The target is the bacterial chromosome segregation protein ParM, or possibly one domain of it: MRLSGVQKDVLFVLYGLAERQLAGPFPAMQLFSILNKGRLQPVADTNFRRSCHTLNRHGLLSKYRDNQSLMLAFGLTEAGLEIAREVYHKRLTEME

The starting binder is a nanobody of 118 residues: QVQLVESGGGLVQAGGSLRLSCAASGSNSRILVMGWYRQAPGKQRDFLAVIEDILFPDYADSVKGRFTISRDNAKNTAYLQMNSLKVEDTAVYYCAAASGDNPEEPYWGQGTQVTVSS

Predicted complex (target, then binder):
């Protein structure tokens, strides 16, 4: 499966949270804020949203909607966790 | 300050179709998300469909394949095409809209009645 850079960023963030015992789901706005923290060139909201929906369509993220608001949240699926682990560790190796 | 005005509700026979419209007006905030909910007598409000921009529709399982949400961003208007209507679809239908800044506090319309007779 071929992943875009922004899709990998989403998986990296979610795996990092899971490593800290913070398993989802997380509100999309919270993930967006975390993903853009400290970035010189922030990811646009539309690119972030497209990436999350694509990952959900591929079965790597689960999607959660509230009945009382338009809040949207995402979490890693079992398949998503496996892929996110690979992305996470590959990035840590490349940073060295 | 966003105002939502629903239209297109009414009485229809089972198997028929209706198209609901929700026009958003007012305010300087960008409306990123629009959706439809319904509430039947004695029941909780149920999610039906949502669309982010014009590209990302999503549906409740109960209406997938029968209902289609769409949006005209130039008019700030969302539409709900409802086909193959059943008596169980009888409810007040509500439009909701939110900016990207505050999706947890949506604006709500006043609702439009849809009644499906057998």
């Amino acid at each position: 499966m071929r992943l875009s850079g922004v899709q990998k960023d989403v998986l990296f963030v979610l795996y990092g949270l899971a490593e800290r015992q913070l398993a989802g789901p997380f509100p999309a706005m919270q993930l967006f804020s975390i993903l853009n923290k400290g970035r010189l060139q922030p990811v646009a909201d539309t690119n972030f949203r497209r990436s999350c929906h694509t990952l959900n369509r591929h079965g790597l993220l689960s999607k959660y909607r509230d009945n009382q608001s338009l809040m949207l949240a995402f979490g890693l699926t079992e398949a998503g966790l496996e892929i996110a682990r690979e992305v996470y560790h590959k990035r840590l190796t490349e940073m060295e | 300050q966003v105002q939502l005005v629903e239209s297109g509700g009414g009485l229809v026979q089972a198997g028929g179709s209706l198209r609901l419209s929700c026009a958003a007006s007012g305010s300087n905030s960008r409306i990123l998300v629009m959706g439809w909910y319904r509430q039947a007598p004695g029941k909780q409000r149920d999610f039906l469909a949502v669309i982010e921009d014009i590209l990302f529709p999503d549906y409740a399982d109960s209406v997938k394949g029968r209902f289609t949400i769409s949006r005209d961003n130039a008019k700030n208007t969302a539409y709900l095409q409802m086909n193959s209507l059943k008596v169980e679809d009888t409810a007040v239908y509500y439009c909701a809209a939110a900016s990207g800044d505050n999706p947890e506090e949506p604006y709500w319309g006043q609702g439009t009645q849809v009644t499906v007779s057998s």

The site spans helical target residues (Met29, Asp45, Thr46, Arg49, Arg50, His53), Lys63 on a strand, and a loop (Arg65 and Asn67 through Leu72). Numbering runs sequentially along each chain, not by an antibody scheme, and every swap is in the binder. All structures and outcomes here are a model's predictions, not laboratory measurements.

## Mutant 1

Problem: The starting design has no reliable pose on the target. What does Ser99Thr+Gly100Ser+Pro106Val, all in CDR3, do?

Solution: The prediction is essentially unchanged. The binder still finds no settled position, so there are no contacts to interpret, and we keep the starting design.

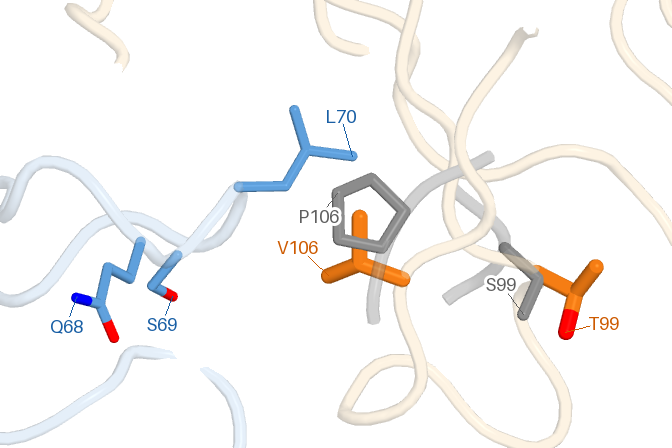
Pro106Val and Ser99Thr near target Gln68, Ser69 and Leu70, with old side chains gray, new ones orange and target residues blue. Here and below, any dashes link polar atoms that lie close in one sampled model; the text counts only contacts that most of the models share.

## Mutant 2

Problem: How does Glu52Arg+Ala97Tyr, in CDR2 and CDR3, fare?

Solution: It is predicted to be harmful. One swap reverses a charge and the other adds a ring, but without a trustworthy pose we cannot blame either.

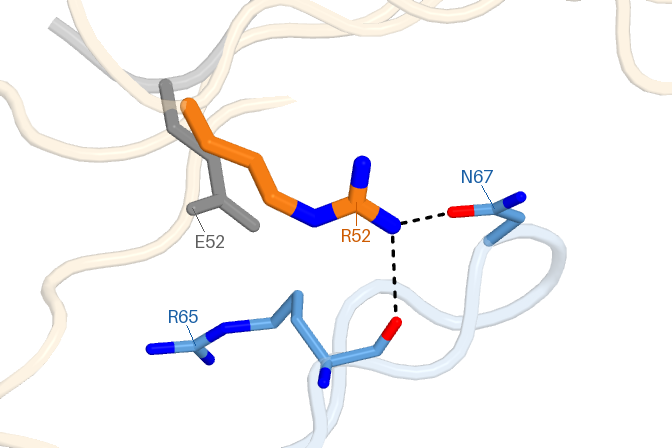
Glu52Arg with target Arg65 and Asn67, the old binder laid onto the new pose.

## Mutant 3

Problem: What about Leu32Thr+Ala98Met+Gly100Ser, across CDR1 and CDR3?

Solution: These swaps are predicted to be harmless, but bring no gain. The placement remains uncertain, and the starting design stays.

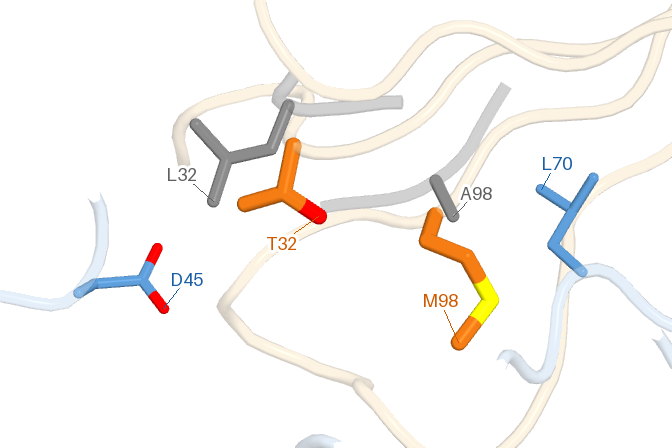
Ala98Met and Leu32Thr with target Asp45 and Leu70.

## Mutant 4

Problem: Ile54Val+Asp58Glu shortens one CDR2 side chain and lengthens another. What follows?

Solution: The modelled interface improves, making this the best design so far. A definite pose emerges, with Val54 against target Thr46 and Glu58 forming salt bridges to target Lys63 and Arg65. Glutamate's extra reach may suit these positive groups, though the swaps are not tested separately.

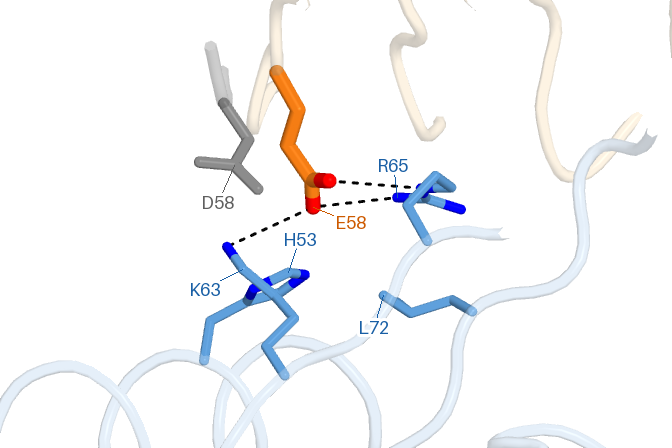
Asp58Glu with target His53, Lys63, Arg65 and Leu72.

## Mutant 5

Problem: Leu32Ile+Phe56Tyr makes conservative changes in CDR1 and CDR2. Do they matter?

Solution: The pair is predicted to be helpful, and we carry it forward. Leu32 only grazed target Asp45 and Arg49, whereas Ile32 rests against Arg49. Tyr56 lies on target Arg50 and His53 as phenylalanine did, and binder Val54 now also reaches Arg50. A snugger fit along the helix is a plausible reason.

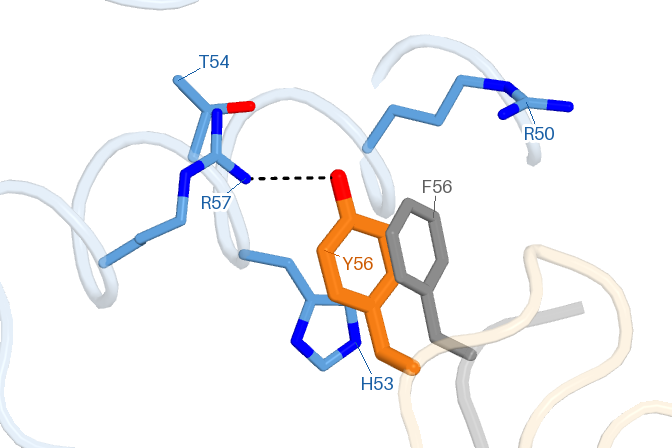
Phe56Tyr with target Arg50, His53, Thr54 and Arg57.

## Mutant 6

Problem: What does Gly100Ala, a single added methyl group in CDR3, do?

Solution: It is predicted to be harmless, and the best design so far stands. Glycine merely brushed target Met29, and alanine has no lasting contact. Binder Ile32 and Ala98 slip off target Arg49 and Leu70, respectively, at no evident cost.

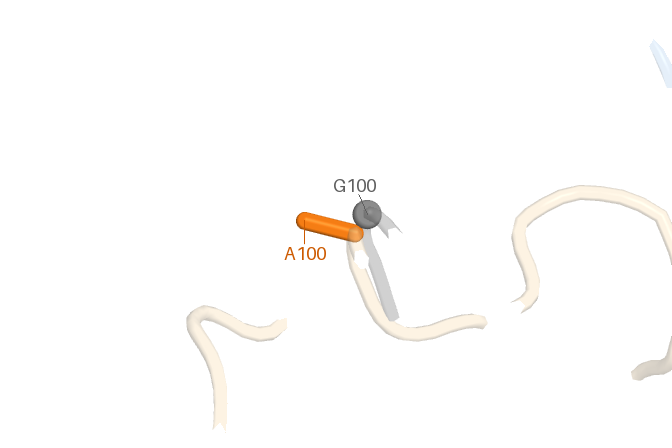
Gly100Ala, with no target residue close enough to be drawn.

## Mutant 7

Problem: What happens with Ala97Tyr alone in CDR3?

Solution: The modelled interface deteriorates. Like alanine, tyrosine only skims target Leu70. Meanwhile CDR2 loses Glu52's packing on target His53, Asp53's salt bridge to target Arg49 and Val54's packing on target Thr46. The ring seems to disturb the fit while adding nothing.

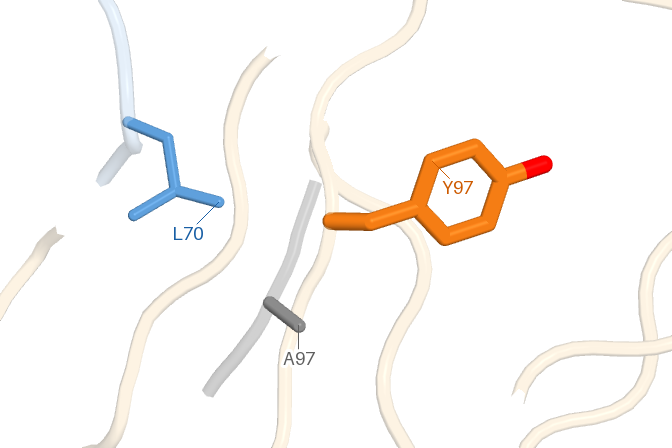
Ala97Tyr with target Leu70.

## Mutant 8

Problem: How does Leu55Glu+Gly100Ala+Pro106Gln, in CDR2 and CDR3, compare?

Solution: The modelled interface improves greatly, and all three swaps are kept. Gln106 retains proline's packing on target Ser69 and Leu70 and adds hydrogen bonds to the backbone of target Gln68 and Leu70, which proline's side chain cannot make. Position 55 has no steady contact before or after, and Ala100 just grazes target Asp45.

Binder framework residues Tyr37 and Phe47 settle onto the target loop, while binder Val50 and Glu52 leave target Arg65 and Ala98 eases off target Leu70. Gln106 is the likeliest contributor, but it is never isolated.

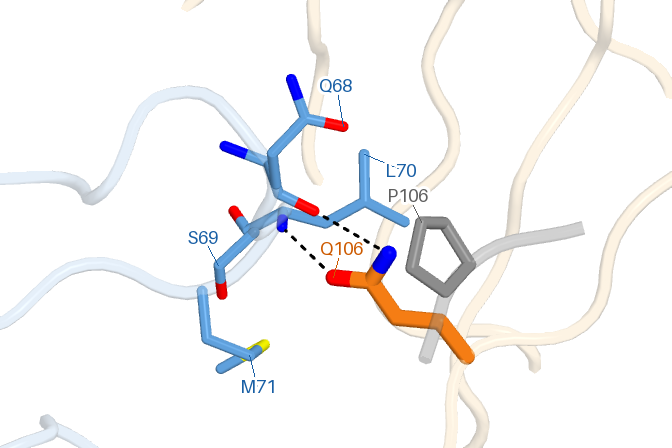
Pro106Gln with target Gln68, Ser69, Leu70 and Met71.

## Mutant 9

Problem: Arg30Val puts a small hydrophobic residue in CDR1. What is the effect?

Solution: The swap is predicted to be harmful. Arg30 forms a salt bridge with target Asp45 while sitting near the like charge of target Arg49. Valine has no steady contact, so the attraction apparently outweighs the repulsion.

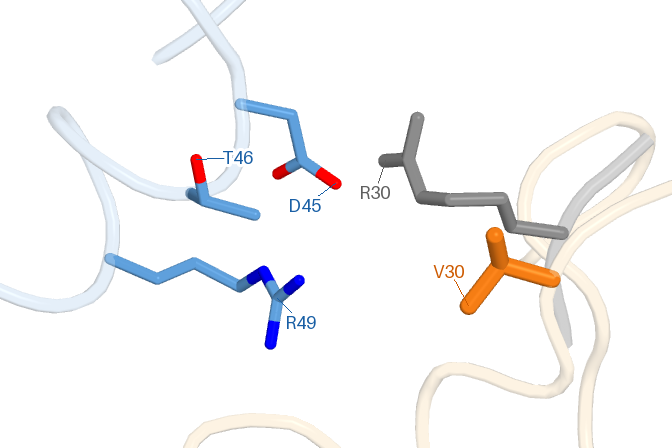
Arg30Val with target Asp45, Thr46 and Arg49.

## Mutant 10

Problem: And Arg30Gln, which is longer than valine and polar?

Solution: The modelled interface deteriorates sharply. Glutamine also loses the bridge to target Asp45 and finds no other partner, suggesting that the positive charge matters. The contacts do not explain why it fares worse than valine.

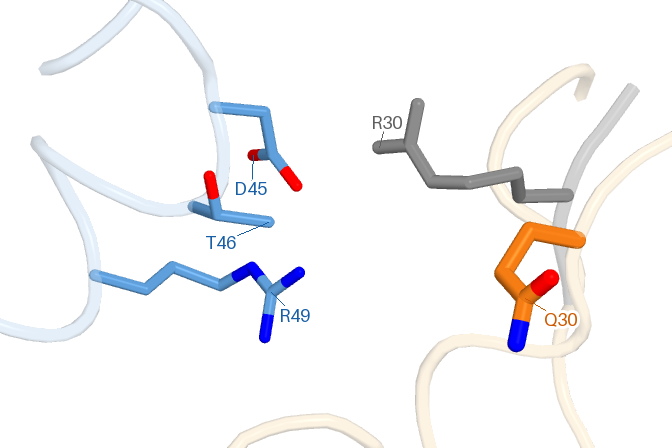
Arg30Gln with target Asp45, Thr46 and Arg49.

## Mutant 11

Problem: What comes of Ile32Met+Gly35Thr+Tyr56Leu, in CDR1 and CDR2?

Solution: This mutant is predicted to be very harmful. Met32 still rests on target Arg49, and Thr35 presses on target Leu70, which glycine hardly reached. But Leu56 loses tyrosine's contact with target His53, and binder Val33 and Tyr37 leave the target loop, despite new contacts to target Arg65 and Asn67. The missing ring or crowding at position 35 could be responsible.

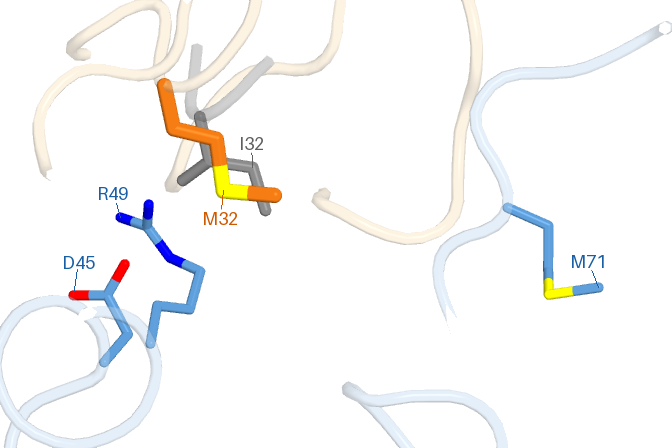
Ile32Met with target Asp45, Arg49 and Met71.

## Mutant 12

Problem: Tyr56Gln+Ala96Phe removes a ring from CDR2 and adds one to CDR3. How does the trade go?

Solution: The modelled interface deteriorates badly. Gln56 lets go of target His53. Phe96 covers target Ser69 as well as alanine's partner, Leu70, but the framework shifts, with binder Tyr37 and Arg45 losing their contacts to target Gln68. Again, ring loss and added bulk cannot be told apart.

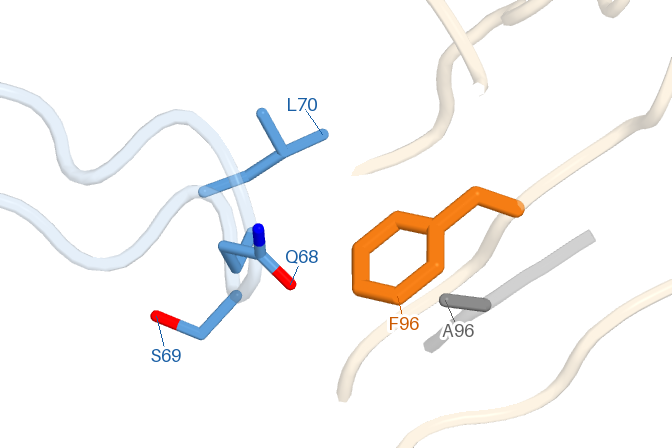
Ala96Phe with target Gln68, Ser69 and Leu70.

## Mutant 13

Problem: What should we expect from Val33Ala+Val54Pro+Tyr56Phe, in CDR1 and CDR2?

Solution: The combination is predicted to do great harm. Ala33 stays on target Leu70, and Phe56 keeps target His53 and adds Arg57. Pro54, however, loses valine's packing on target Thr46 and Arg50, and neighbouring binder Asp53 loses its bridge to target Arg49. Proline may distort CDR2, although no mutant tests it alone.

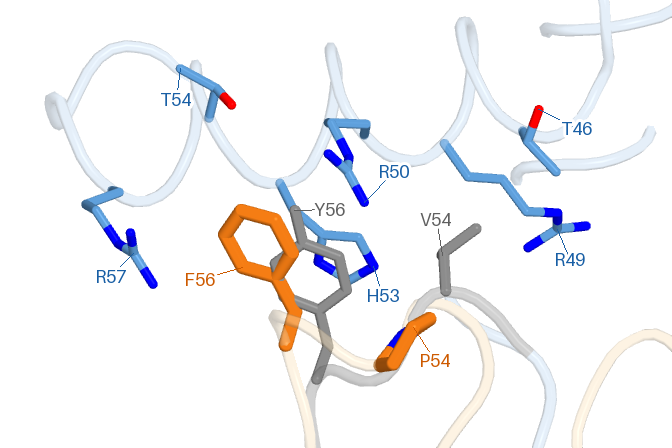
Tyr56Phe and Val54Pro with target Thr46, Arg49, Arg50, His53, Thr54 and Arg57.

## Mutant 14

Problem: Glu52Thr+Asp53Glu alters adjacent acids in CDR2. What results?

Solution: The modelled interface deteriorates severely, leaving no dependable pose. Both original acids form salt bridges with target Arg49, and Glu52 also hydrogen bonds to and packs against target His53. Removing one charge and moving the other probably dismantles this anchor.

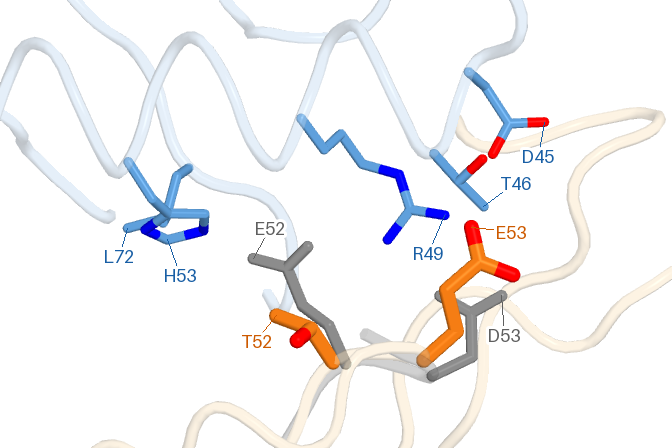
Glu52Thr and Asp53Glu with target Asp45, Thr46, Arg49, His53 and Leu72, the mutant laid onto the earlier design's pose.

## Mutant 15

Problem: Ala98Leu enlarges a hydrophobic side chain in CDR3. How does it fare?

Solution: It is predicted to be helpful and joins the best design so far. Alanine scarcely reached target Leu70, while leucine nestles against both Leu70 and Met71. Covering this greasy patch seems to outweigh binder Phe47's lost contact with target Asn67. Methionine here brought no gain in mutant 3, but that was with other swaps and no settled pose.

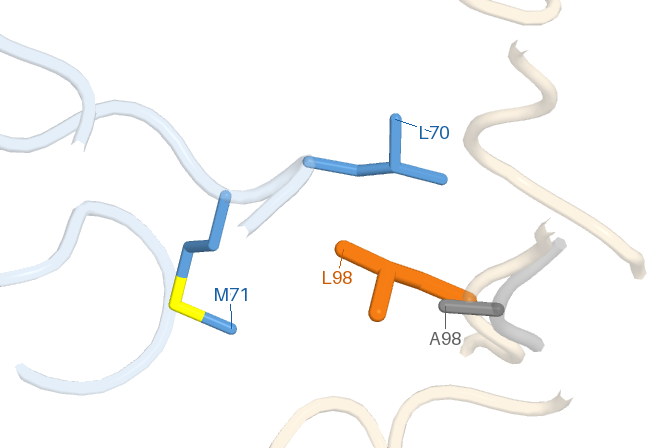
Ala98Leu with target Leu70 and Met71.

## Mutant 16

Problem: What does Arg30Gln+Gly35Lys, both in CDR1, do?

Solution: It is predicted to be highly harmful, and the pose becomes unreliable. Arg30Gln, already costly alone, removes the charge that pairs with target Asp45. A long, charged lysine where glycine lay beside target Leu70 may add to the damage.

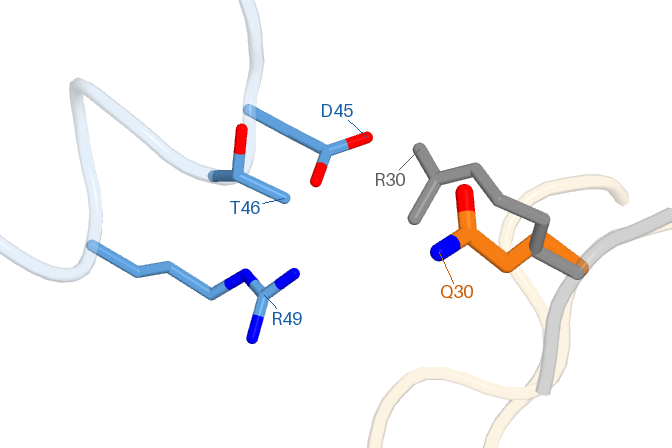
Arg30Gln with target Asp45, Thr46 and Arg49, the mutant laid onto the earlier design's pose.

## Mutant 17

Problem: What happens when Leu98Gly removes this CDR3 side chain altogether?

Solution: The modelled interface deteriorates steeply. Glycine gives up target Met71 and only brushes Leu70. Binder Ile32, Tyr37 and Glu52 also lose their packing on target Met29, Gln68 and His53, respectively, so leucine may steady the wider interface.

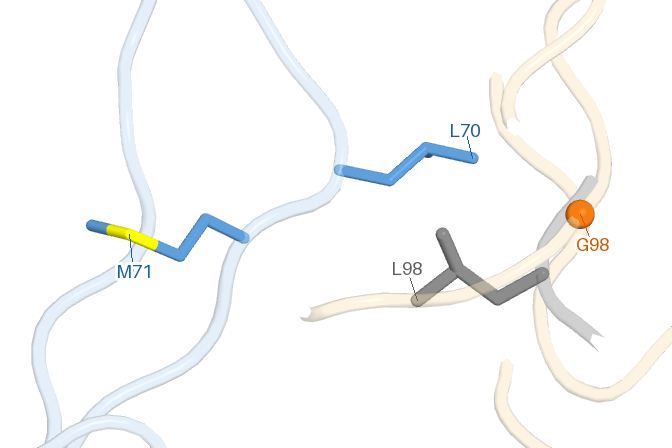
Leu98Gly with target Leu70 and Met71.

## Mutant 18

Problem: Asp53Glu alone keeps the charge in CDR2 and adds one methylene. What is the result?

Solution: The swap is predicted to be very harmful. Aspartate's salt bridge to target Arg49 disappears, and glutamate lands near the like charge of target Asp45. Binder Ile32 also leaves Arg49. The longer acid appears to overshoot its partner, which may account for part of mutant 14's outcome.

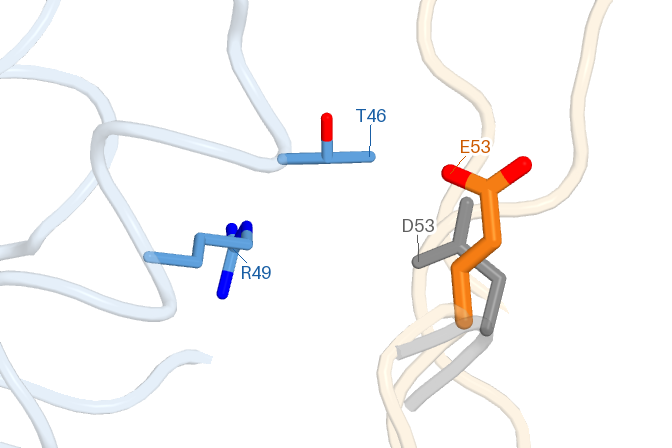
Asp53Glu with target Thr46 and Arg49.

## What this target wants

The best design overall is mutant 15, with a confidently modelled interface predicted to be far better than the start's. It carries Leu32Ile+Ile54Val+Leu55Glu+Phe56Tyr+Asp58Glu+Ala98Leu+Gly100Ala+Pro106Gln.

Its sequence is: QVQLVESGGGLVQAGGSLRLSCAASGSNSRIIVMGWYRQAPGKQRDFLAVIEDVEYPEYADSVKGRFTISRDNAKNTAYLQMNSLKVEDTAVYYCAALSADNPEEQYWGQGTQVTVSS

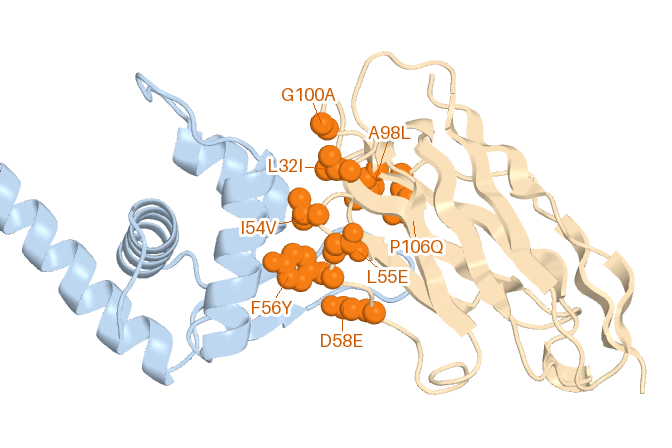
The final complex, with the target pale blue, the binder pale orange and side chains that differ from the start as orange spheres.

On the charged side of the site, the predictions favor precisely placed partners: binder Arg30 for target Asp45, Glu52 and the shorter Asp53 for target Arg49, and Glu58 for target Lys63 and Arg65. Around these, binder Ile32 packs on target Met29 and Arg49, Val54 on target Thr46 and Arg50, and an aromatic ring at position 56 on target His53.

At the target loop, they favor a hydrophobic cradle for Leu70, built from binder Val33, Tyr37, Val50, Ala96 and Leu98, the last also covering target Met71. Binder Gln106 supplies an amide that hydrogen bonds to the loop's backbone.

The predictions argue against removing the charge at binder position 30, lengthening Asp53, placing tyrosine at 97 or stripping the side chain from 98. With less certainty, since these swaps come only in combinations, they also disfavor losing the acid at 52 or the ring at 56, proline at 54, and added bulk at 35 or 96.